Target: a DinB-like domain-containing protein from Chloroflexota, possibly a single domain of it: MSEDTREQLISKLETSQRQLTALLNSVADNQDWQPSPDAWSFRYQAAHLATVEKEAYWDRVTRIAAGENPHFEPYFNTGRDFSQHELGNSLREWAVTRRKIIDFVRSLPQEKITLTGTHDTFGTITVLDVLQGMLDHDREHLGELTQLVADCRTEVQHS

Starting nanobody binder, numbered sequentially along the chain: QVQLQESGGGLVQSGGSLRLSCAASRNISIFSYMGWYRQAPGNQRELVASIIKTGRTMYVDSVKGRFTISRDIAENTVYLQMNSLNPEDTAVYYCKGYNTTSPYYSEYWGKGTQVTVSS

Here is the predicted structure of the unmutated complex.
């Protein structure tokens, strides 16, 4: 279980989103750069952030808060084609959904905060556990993107 | 393809300890998630413990305080230290991992290792 309060988690999520947004914006002119054929481009990274927020996280917080006692499987973008998703648009869509989730969770009465669902990876989870999972996910991508941006800059400098 | 191989199972008396290992054929840093599951005869496979790439761990209530998940990235191995074992911990224990950084990957499971706790 997260030890952070609702407001502490929200503040951390706002910070992680700003950090990721700044990194991805810094490489928008190279959004199709890939370190290898098996790796995501920055376009794909941004589209993934926007889609997981909309398709997984929003669904999770709303259904737990509705008392559905839902069960969740891990989210994957397997087979998705994001070639038509522009990086800047993806970041704007991500920001809209993140704000919607934050506003929703901030407004929940305390009795809904204790409601649960289950997840294959995390066991029994509350809405706050979903927020912690979002933060863990943001931080994973932030670590990877920090290295990828550095690698991209090195390659572009040698071209 | 990634292969996961569990070891360290066996027969142990109630109150005893075992340490399970899950060796990966590739660098485990590619996994966003690794975890241990168990399946007793006639039951569904259930989560026991998990660890994510950032190092945060999760345990089901029945094992909290008794089991510890850890990893050694240099050895490409995830561990489950099981203390204060009781007969209800008897099961086949499976290692699981998945990768979220490639559009083509999904879940990987090991073949399992038997843990039997006698009274």
């Amino acid at each position: 279980m997260s030890e952070d309060t609702r407001e502490q988690l929200i503040s951390k999520l706002e910070t992680s989103q700003r950090q990721l947004t700044a990194l991805l914006n810094s490489v928008a002119d190279n959004q199709d750069w890939q370190p290898s054929p098996d790796a995501w481009s920055f376009r794909y990274q941004a589209a993934h952030l926007a889609t997981v927020e909309k398709e997984a996280y929003w669904d999770r917080v709303t259904r737990i808060a509705a008392g559905e006692n839902p069960h969740f499987e891990p989210y994957f973008n397997t087979g998705r084609d994001f070639s038509q998703h522009e990086l800047g648009n993806s970041l704007r869509e991500w920001a809209v959904t993140r704000r919607k989730i934050i506003d929703f969770v901030r407004s929940l009465p305390q009795e809904k905060i204790t409601l649960t669902g289950t997840h294959d990876t995390f066991g029994t989870i509350t809405v706050l556990d979903v927020l912690q999972g979002m933060l863990d996910h943001d931080r994973e991508h932030l670590g990877e993107l920090t290295q990828l941006v550095a690698d991209c800059r090195t390659e572009v400098q040698h071209s | 393809q990634v292969q996961l191989q569990e070891s360290g199972g066996g027969l142990v008396q109630s109150g005893g300890s075992l340490r399970l290992s899950c060796a990966a054929s590739r660098n485990i840093s590619i996994f966003s998630y690794m975890g241990w599951y168990r399946q007793a005869p006639g039951n569904q496979r259930e989560l026991v413990a998990s660890i994510i790439k950032t190092g945060r761990t999760m345990y089901v209530d029945s094992v909290k305080g008794r089991f510890t998940i850890s990893r050694d990235i240099a050895e490409n191995t995830v561990y489950l230290q099981m203390n204060s074992l009781n007969p209800e911990d008897t099961a086949v224990y499976y290692c699981k991992g998945y990768n979220t950084t490639s559009p083509y990957y999904s879940e990987y499971w090991g073949k399992g290792t038997q843990v039997t706790v006698s009274s």

All structures and binding outcomes here are computed predictions, not measurements.

## Variant 1: Y33F

Is binding impaired by the binder mutation Y33F?

Prediction: Yes, it is impaired. Tyr33 in CDR1 rests against the target's Thr121, whereas the Phe variant cannot be docked with confidence. Only a hydroxyl is removed, suggesting that a polar group helps here. The starting design remains the incumbent, the best so far.

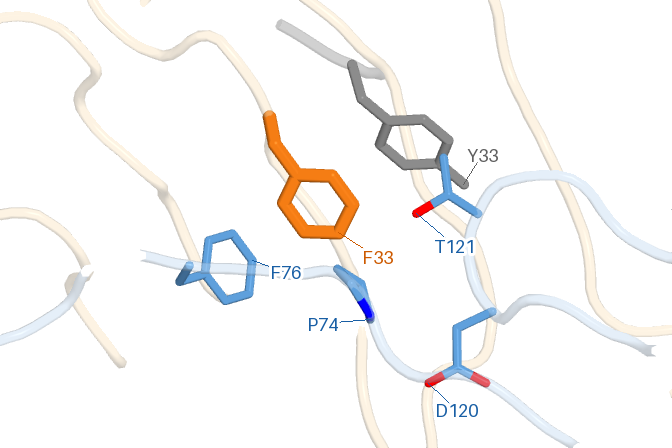
Y33F near the target's Asp120 and Thr121, with the old side chain gray, the new one orange and target residues blue. Dashes in these pictures mark polar contacts in a single prediction; the text goes by what most predictions agree on, which may be fewer bonds.

## Variant 2: K53N

Were the binder to carry K53N, how would it fare against the incumbent?

Prediction: Likely worse. Lys53 in CDR2 forms salt bridges with the target's Glu140 and Glu144. Short, neutral Asn probably cannot replace them, and no reliable complex emerges. Lys53 stays.

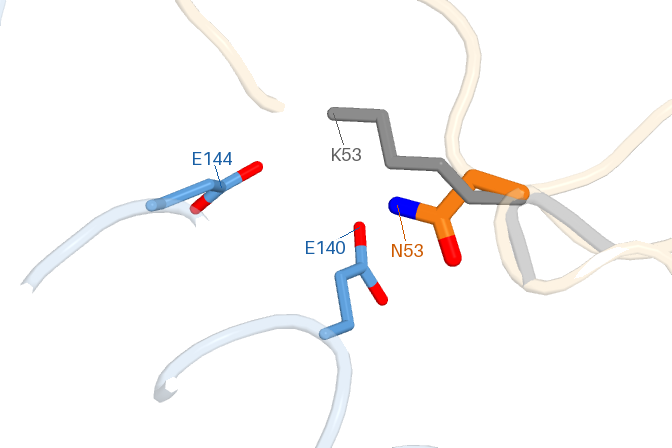
K53N overlaid on the earlier pose, beside the target's Glu140 and Glu144.

## Variant 3: M58F

Is M58F expected to be affinity-enhancing, affinity-reducing or affinity-neutral?

Prediction: Strongly affinity-enhancing. Both Met and Phe at this CDR2 position lie against the target's Phe122. The partner is unchanged, but a rigid aromatic ring may fit it better than a flexible chain. Phe58 is carried forward.

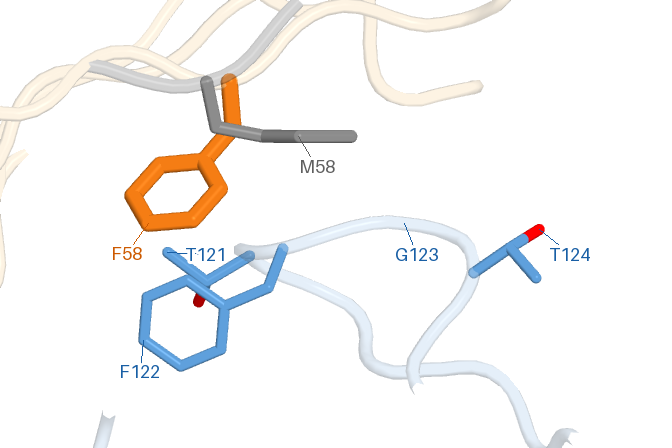
M58F beside the target's Thr121, Phe122 and Gly123.

## Variant 4: S50H

Does the S50H variant gain or lose predicted affinity?

Prediction: It loses a great deal. Ser50 in CDR2 hydrogen-bonds to the backbone of the target's Thr121. With His the binding mode becomes uncertain, plausibly because a ring cannot fit so close to that backbone. Ser50 stays.

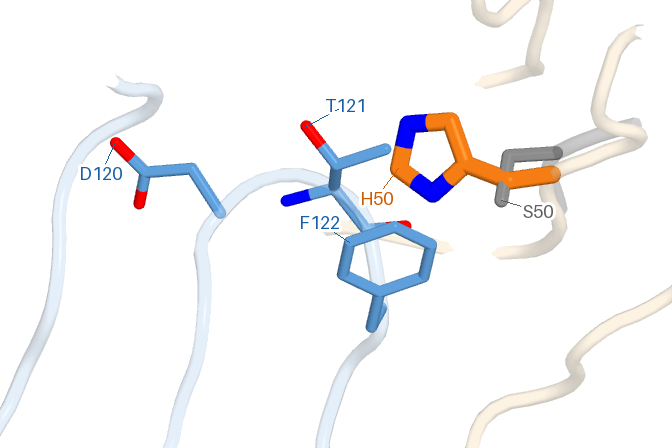
S50H near the target's Asp120, Thr121 and Phe122.

## Variant 5: K53Y, N99R, Y105E

If K53Y, N99R and Y105E are made together, is the modelled binder stronger or weaker?

Prediction: Stronger. Tyr53 gives up the lysine's salt bridges but lies along the target's Asp136 and Glu140, hydrogen-bonding to their backbone. In CDR3, Tyr105 has no stable partner, whereas Glu105 meets the target's Phe76 and Asn77 and hydrogen-bonds to the latter's backbone. Neither Asn99 nor Arg99 makes lasting contact. This variant cannot apportion the credit, and all three mutations join the incumbent.

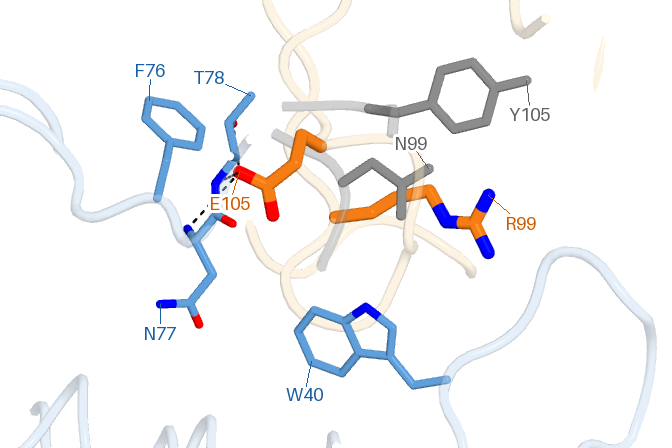
Y105E and N99R with the target's Trp40, Phe76, Asn77 and Thr78.

## Variant 6: P103L

Does P103L impair binding?

Prediction: Yes, severely. Pro103 in CDR3 nestles against the target's Asp38, Ala39 and Trp40, while the Leu variant finds no dependable placement. Proline's compact ring may both fit this patch and hold the binder's loop in shape, and it is retained.

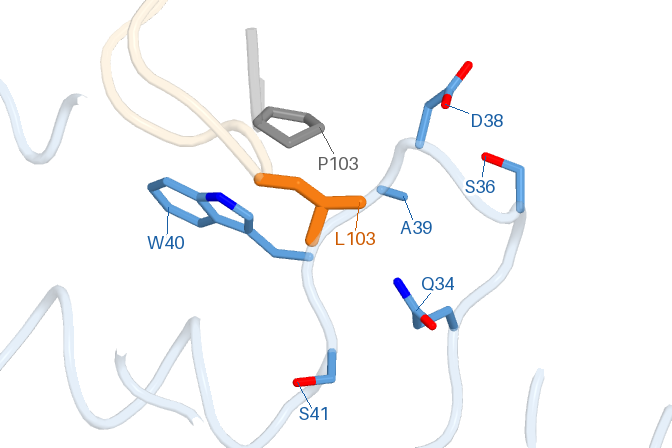
P103L overlaid on the earlier pose, near the target's Asp38, Ala39 and Trp40.

## Variant 7: Y53R

How would a binder carrying Y53R compare with the incumbent?

Prediction: Likely worse. Arg restores salt bridges to the target's Glu140 and Glu144, but loses tyrosine's backbone hydrogen bonds and its contact with Asp136. Even on this acidic helix, those interactions seem to outweigh charge pairing. Tyr53 stays.

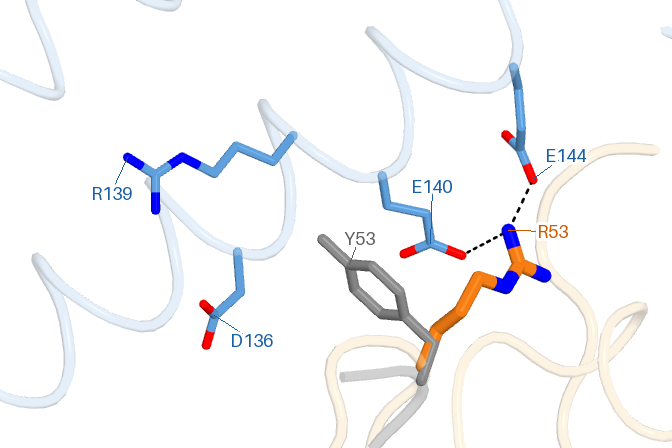
Y53R with the target's Asp136, Glu140 and Glu144.

## Variant 8: Y53N

Which category is expected for Y53N: affinity-enhancing, affinity-reducing or affinity-neutral?

Prediction: Affinity-reducing. Where Tyr spans the target's Asp136 and Glu140, Asn only grazes Glu140. Polarity without reach appears insufficient, so the incumbent stands.

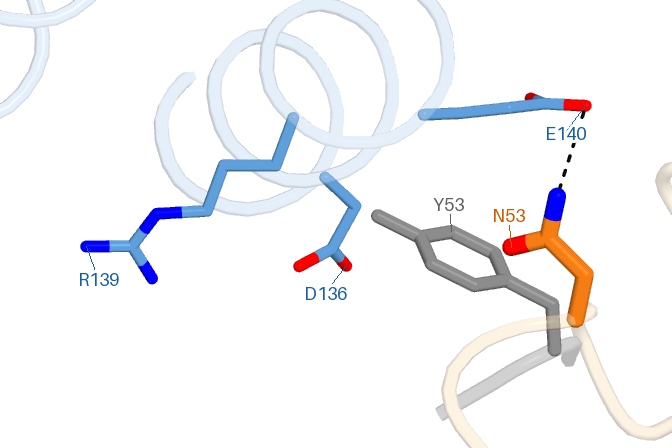
Y53N near the target's Asp136, Arg139 and Glu140.

## Variant 9: I52Y, R56T, P103V

Is predicted affinity gained or lost with I52Y, R56T and P103V together?

Prediction: Much is lost. In the incumbent's CDR2, Ile52 touches the target's Asp136, while Arg56 forms a salt bridge with it and leans on Gln132. Pro103 sits at the target's Trp40 loop. The variant has no trustworthy pose and is dropped. Added bulk, lost charge or an altered loop could each be responsible.

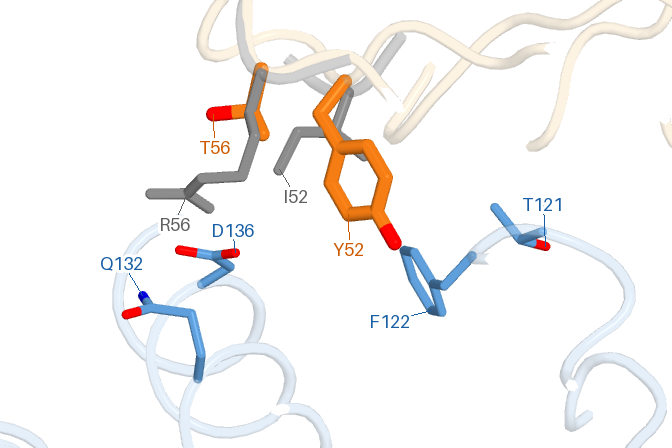
R56T and I52Y overlaid on the earlier pose, near the target's Gln132 and Asp136.

## Variant 10: Y33N

Would Y33N give a stronger or weaker binder in the model?

Prediction: Neither; it is comparable. Asn, like Tyr, contacts the target's Thr121, and the binder's Tyr98 picks up the target's Pro74. Given the Phe result, polarity may matter more here than an aromatic ring. The incumbent keeps Tyr33.

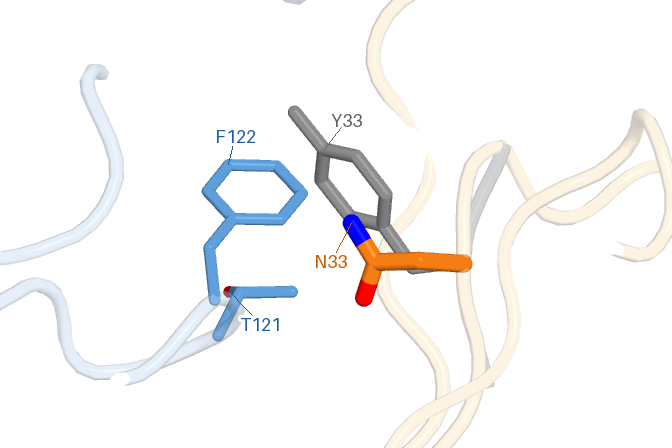
Y33N beside the target's Thr121 and Phe122.

## Variant 11: Y98V

Is binding impaired by Y98V?

Prediction: Not at all; it is enhanced. Tyr98 in CDR3 touches the target's Phe76 and hydrogen-bonds to the backbone of its Tyr75. Val forfeits that bond but fits against both Pro74 and Phe76, and the binder's Thr101 now reaches the target's Glu140. A smaller hydrophobic residue may let CDR3 settle more snugly. Val98 is adopted.

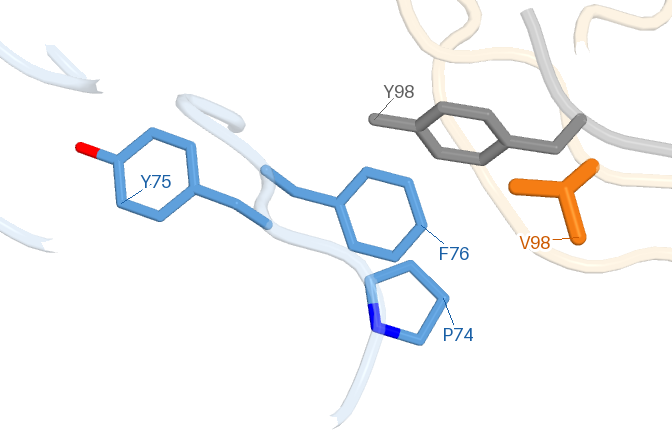
Y98V with the target's Pro74, Tyr75 and Phe76.

## Variant 12: Y33W

Were the binder to carry Y33W, how would it fare against the incumbent?

Prediction: Likely far worse. Tyr33 by now contacts both Thr121 and Phe122 of the target. With Trp no convincing complex forms, perhaps because the double ring is too large for the space. Tyr33 stays.

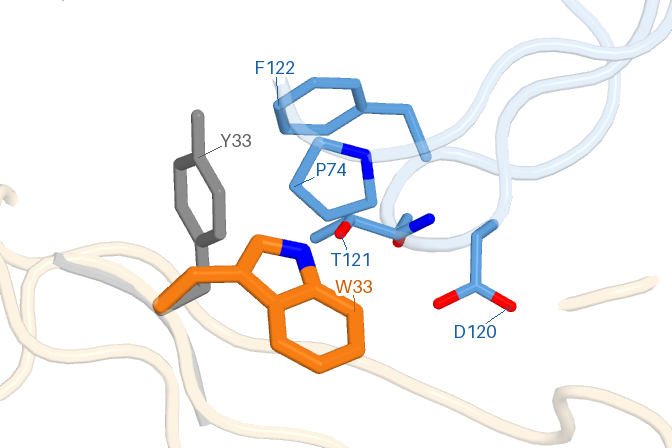
Y33W overlaid on the earlier pose, near the target's Thr121 and Phe122.

## Variant 13: Y53L, R56M, F58S

Is the combination of Y53L, R56M and F58S expected to enhance, reduce or preserve affinity?

Prediction: It is sharply affinity-reducing. The mutations remove the groups that hydrogen-bond to the target's helix backbone, pair with its Asp136 and cover its Phe122. Docking becomes unreliable, though no single mutation can be blamed. None is kept.

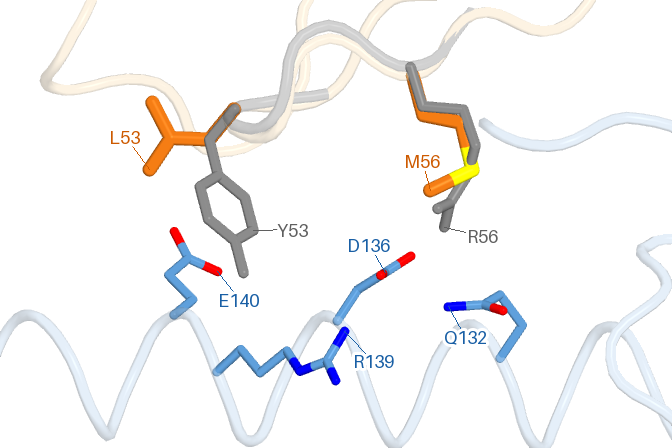
Y53L and R56M overlaid on the earlier pose, near the target's Gln132, Asp136 and Glu140.

## Variant 14: E105Y

Does the E105Y reversion gain or lose predicted affinity?

Prediction: It loses affinity. Glu105 lies against the target's Phe76 and Asn77 and hydrogen-bonds to the backbone of Asn77 and Thr78, whereas Tyr merely brushes Thr78. The binder's Tyr33 also gains a hydrogen bond to the target's Thr121 but leaves Phe122. A carboxylate, well suited to backbone NH groups, seems to contribute in its own right. Glu105 stays.

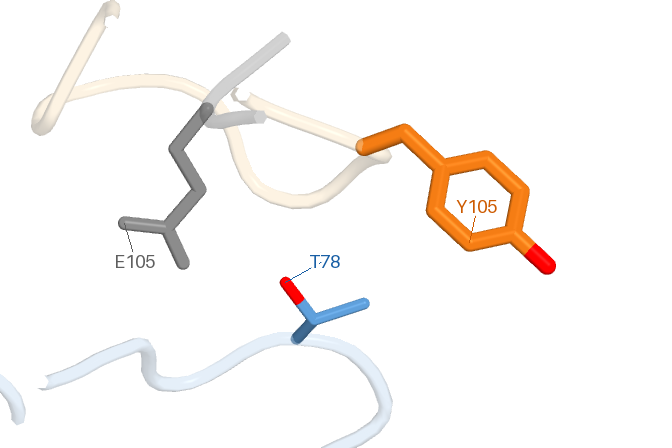
E105Y near the target's Thr78, with the old binder overlaid on the new pose.

## Variant 15: P103F

If P103F is made, is the modelled binder stronger or weaker?

Prediction: Much weaker. Proline's contacts with the target's Asp38, Ala39 and Trp40 give way to an uncertain pose. As with Leu, a larger hydrophobic side chain apparently cannot substitute for proline's shape and stiffness. Pro103 stays.

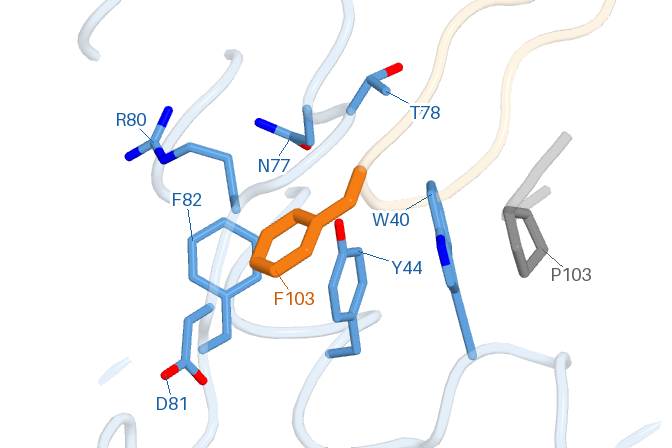
P103F overlaid on the earlier pose, near the target's Trp40, Tyr44 and Asn77.

## Variant 16: S106G

Does S106G impair binding?

Prediction: No, it enhances it. Both Ser and Gly at this CDR3 position only skim the target's Phe76, so contacts do not explain the gain. Glycine might allow a more comfortable backbone turn beside the binder's Glu105. Gly106 is carried forward.

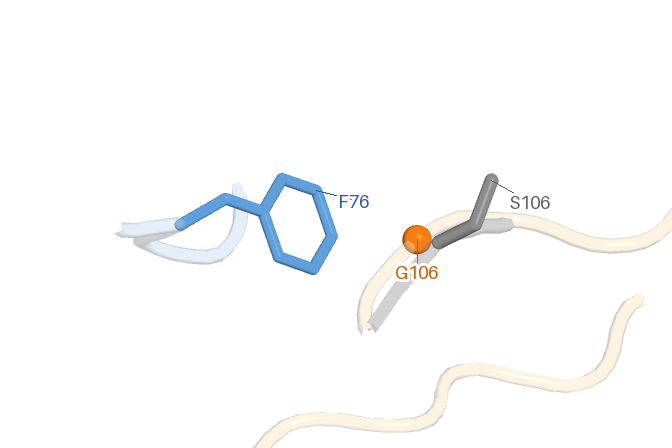
S106G beside the target's Phe76.

## Variant 17: T54S

How would a binder carrying T54S compare with the incumbent?

Prediction: Likely on par. Thr54 in CDR2 makes marginal contact with the target's Asp136, and Ser has no stable partner. The lost methyl group seems to matter little, and the incumbent stands.

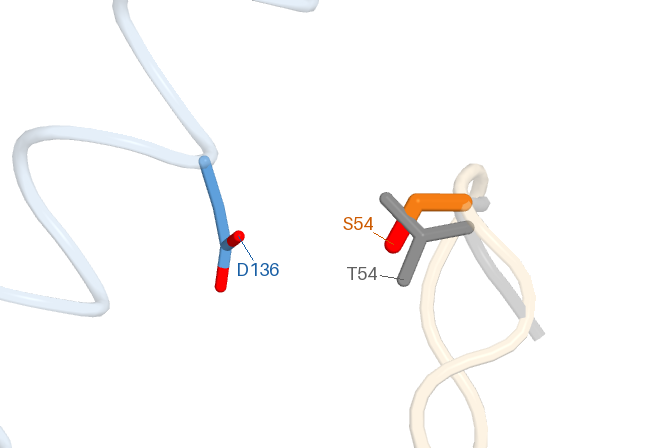
T54S near the target's Asp136.

## Variant 18: Y53K, F58N, E105Y

Are Y53K, F58N and E105Y together expected to be affinity-enhancing, affinity-reducing or affinity-neutral?

Prediction: Strongly affinity-reducing. They replace the binder residues that hold the target's Asp136 and Glu140, its Phe122, and its Phe76–Thr78 loop. No credible pose remains, plausibly because three separate anchors are disturbed at once. The variant is dropped.

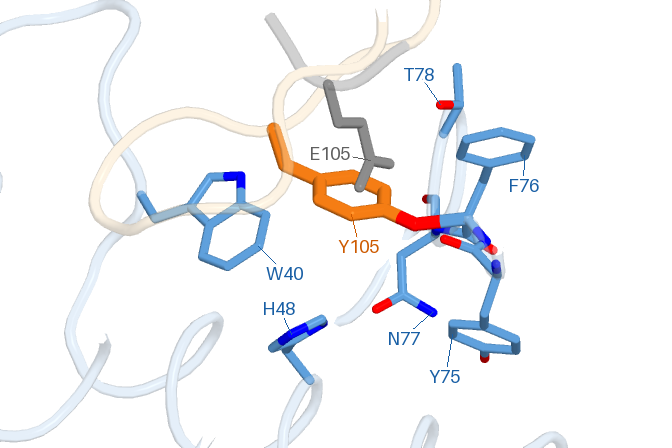
E105Y with the target's Trp40, Phe76, Asn77 and Thr78.

## What the predictions favor

The overall best design is variant 16, carrying K53Y, M58F, Y98V, N99R, Y105E and S106G. It has a confidently modelled interface and is predicted to bind far better than the starting nanobody.

Final sequence: QVQLQESGGGLVQSGGSLRLSCAASRNISIFSYMGWYRQAPGNQRELVASIIYTGRTFYVDSVKGRFTISRDIAENTVYLQMNSLNPEDTAVYYCKGVRTTSPYEGEYWGKGTQVTVSS

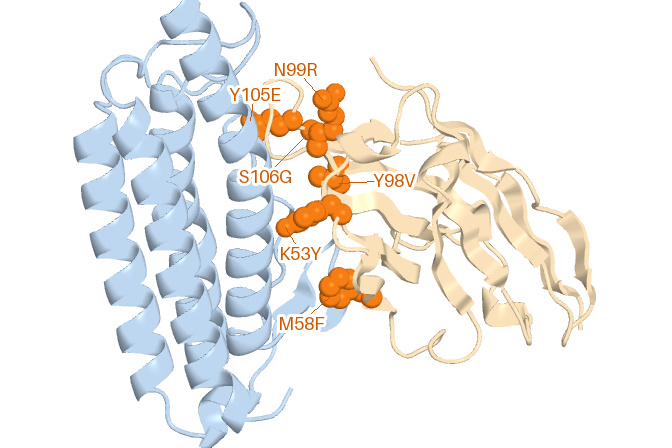
The final complex, with the target pale blue, the binder pale orange and side chains that differ from the start as orange spheres.

At the target's Asp120–Phe122 stretch, the predictions favor an aromatic ring at binder position 58, a small hydrogen-bonding Ser at 50, and Tyr or Asn at 33. The binder's Tyr37 and Lys96 also engage the target's Asp120, though neither is varied.

Along the target's acidic helix, they favor Tyr at binder position 53, lying on the surface and bonding to the backbone, over Arg or Asn. The binder's Ile52 and Arg56 meet the target's Asp136, but neither is tested alone.

Against the target's loops, they favor a CDR3 with compact, hydrophobic Val98 at Pro74 and Phe76, Pro103 at Trp40, and Glu105 bonding to the backbone of Asn77 and Thr78, followed by Gly106.

The changes to avoid in the binder are Phe or Trp at 33, added bulk at 50 or 103, a return to Tyr at 105, and the removal of several anchors together.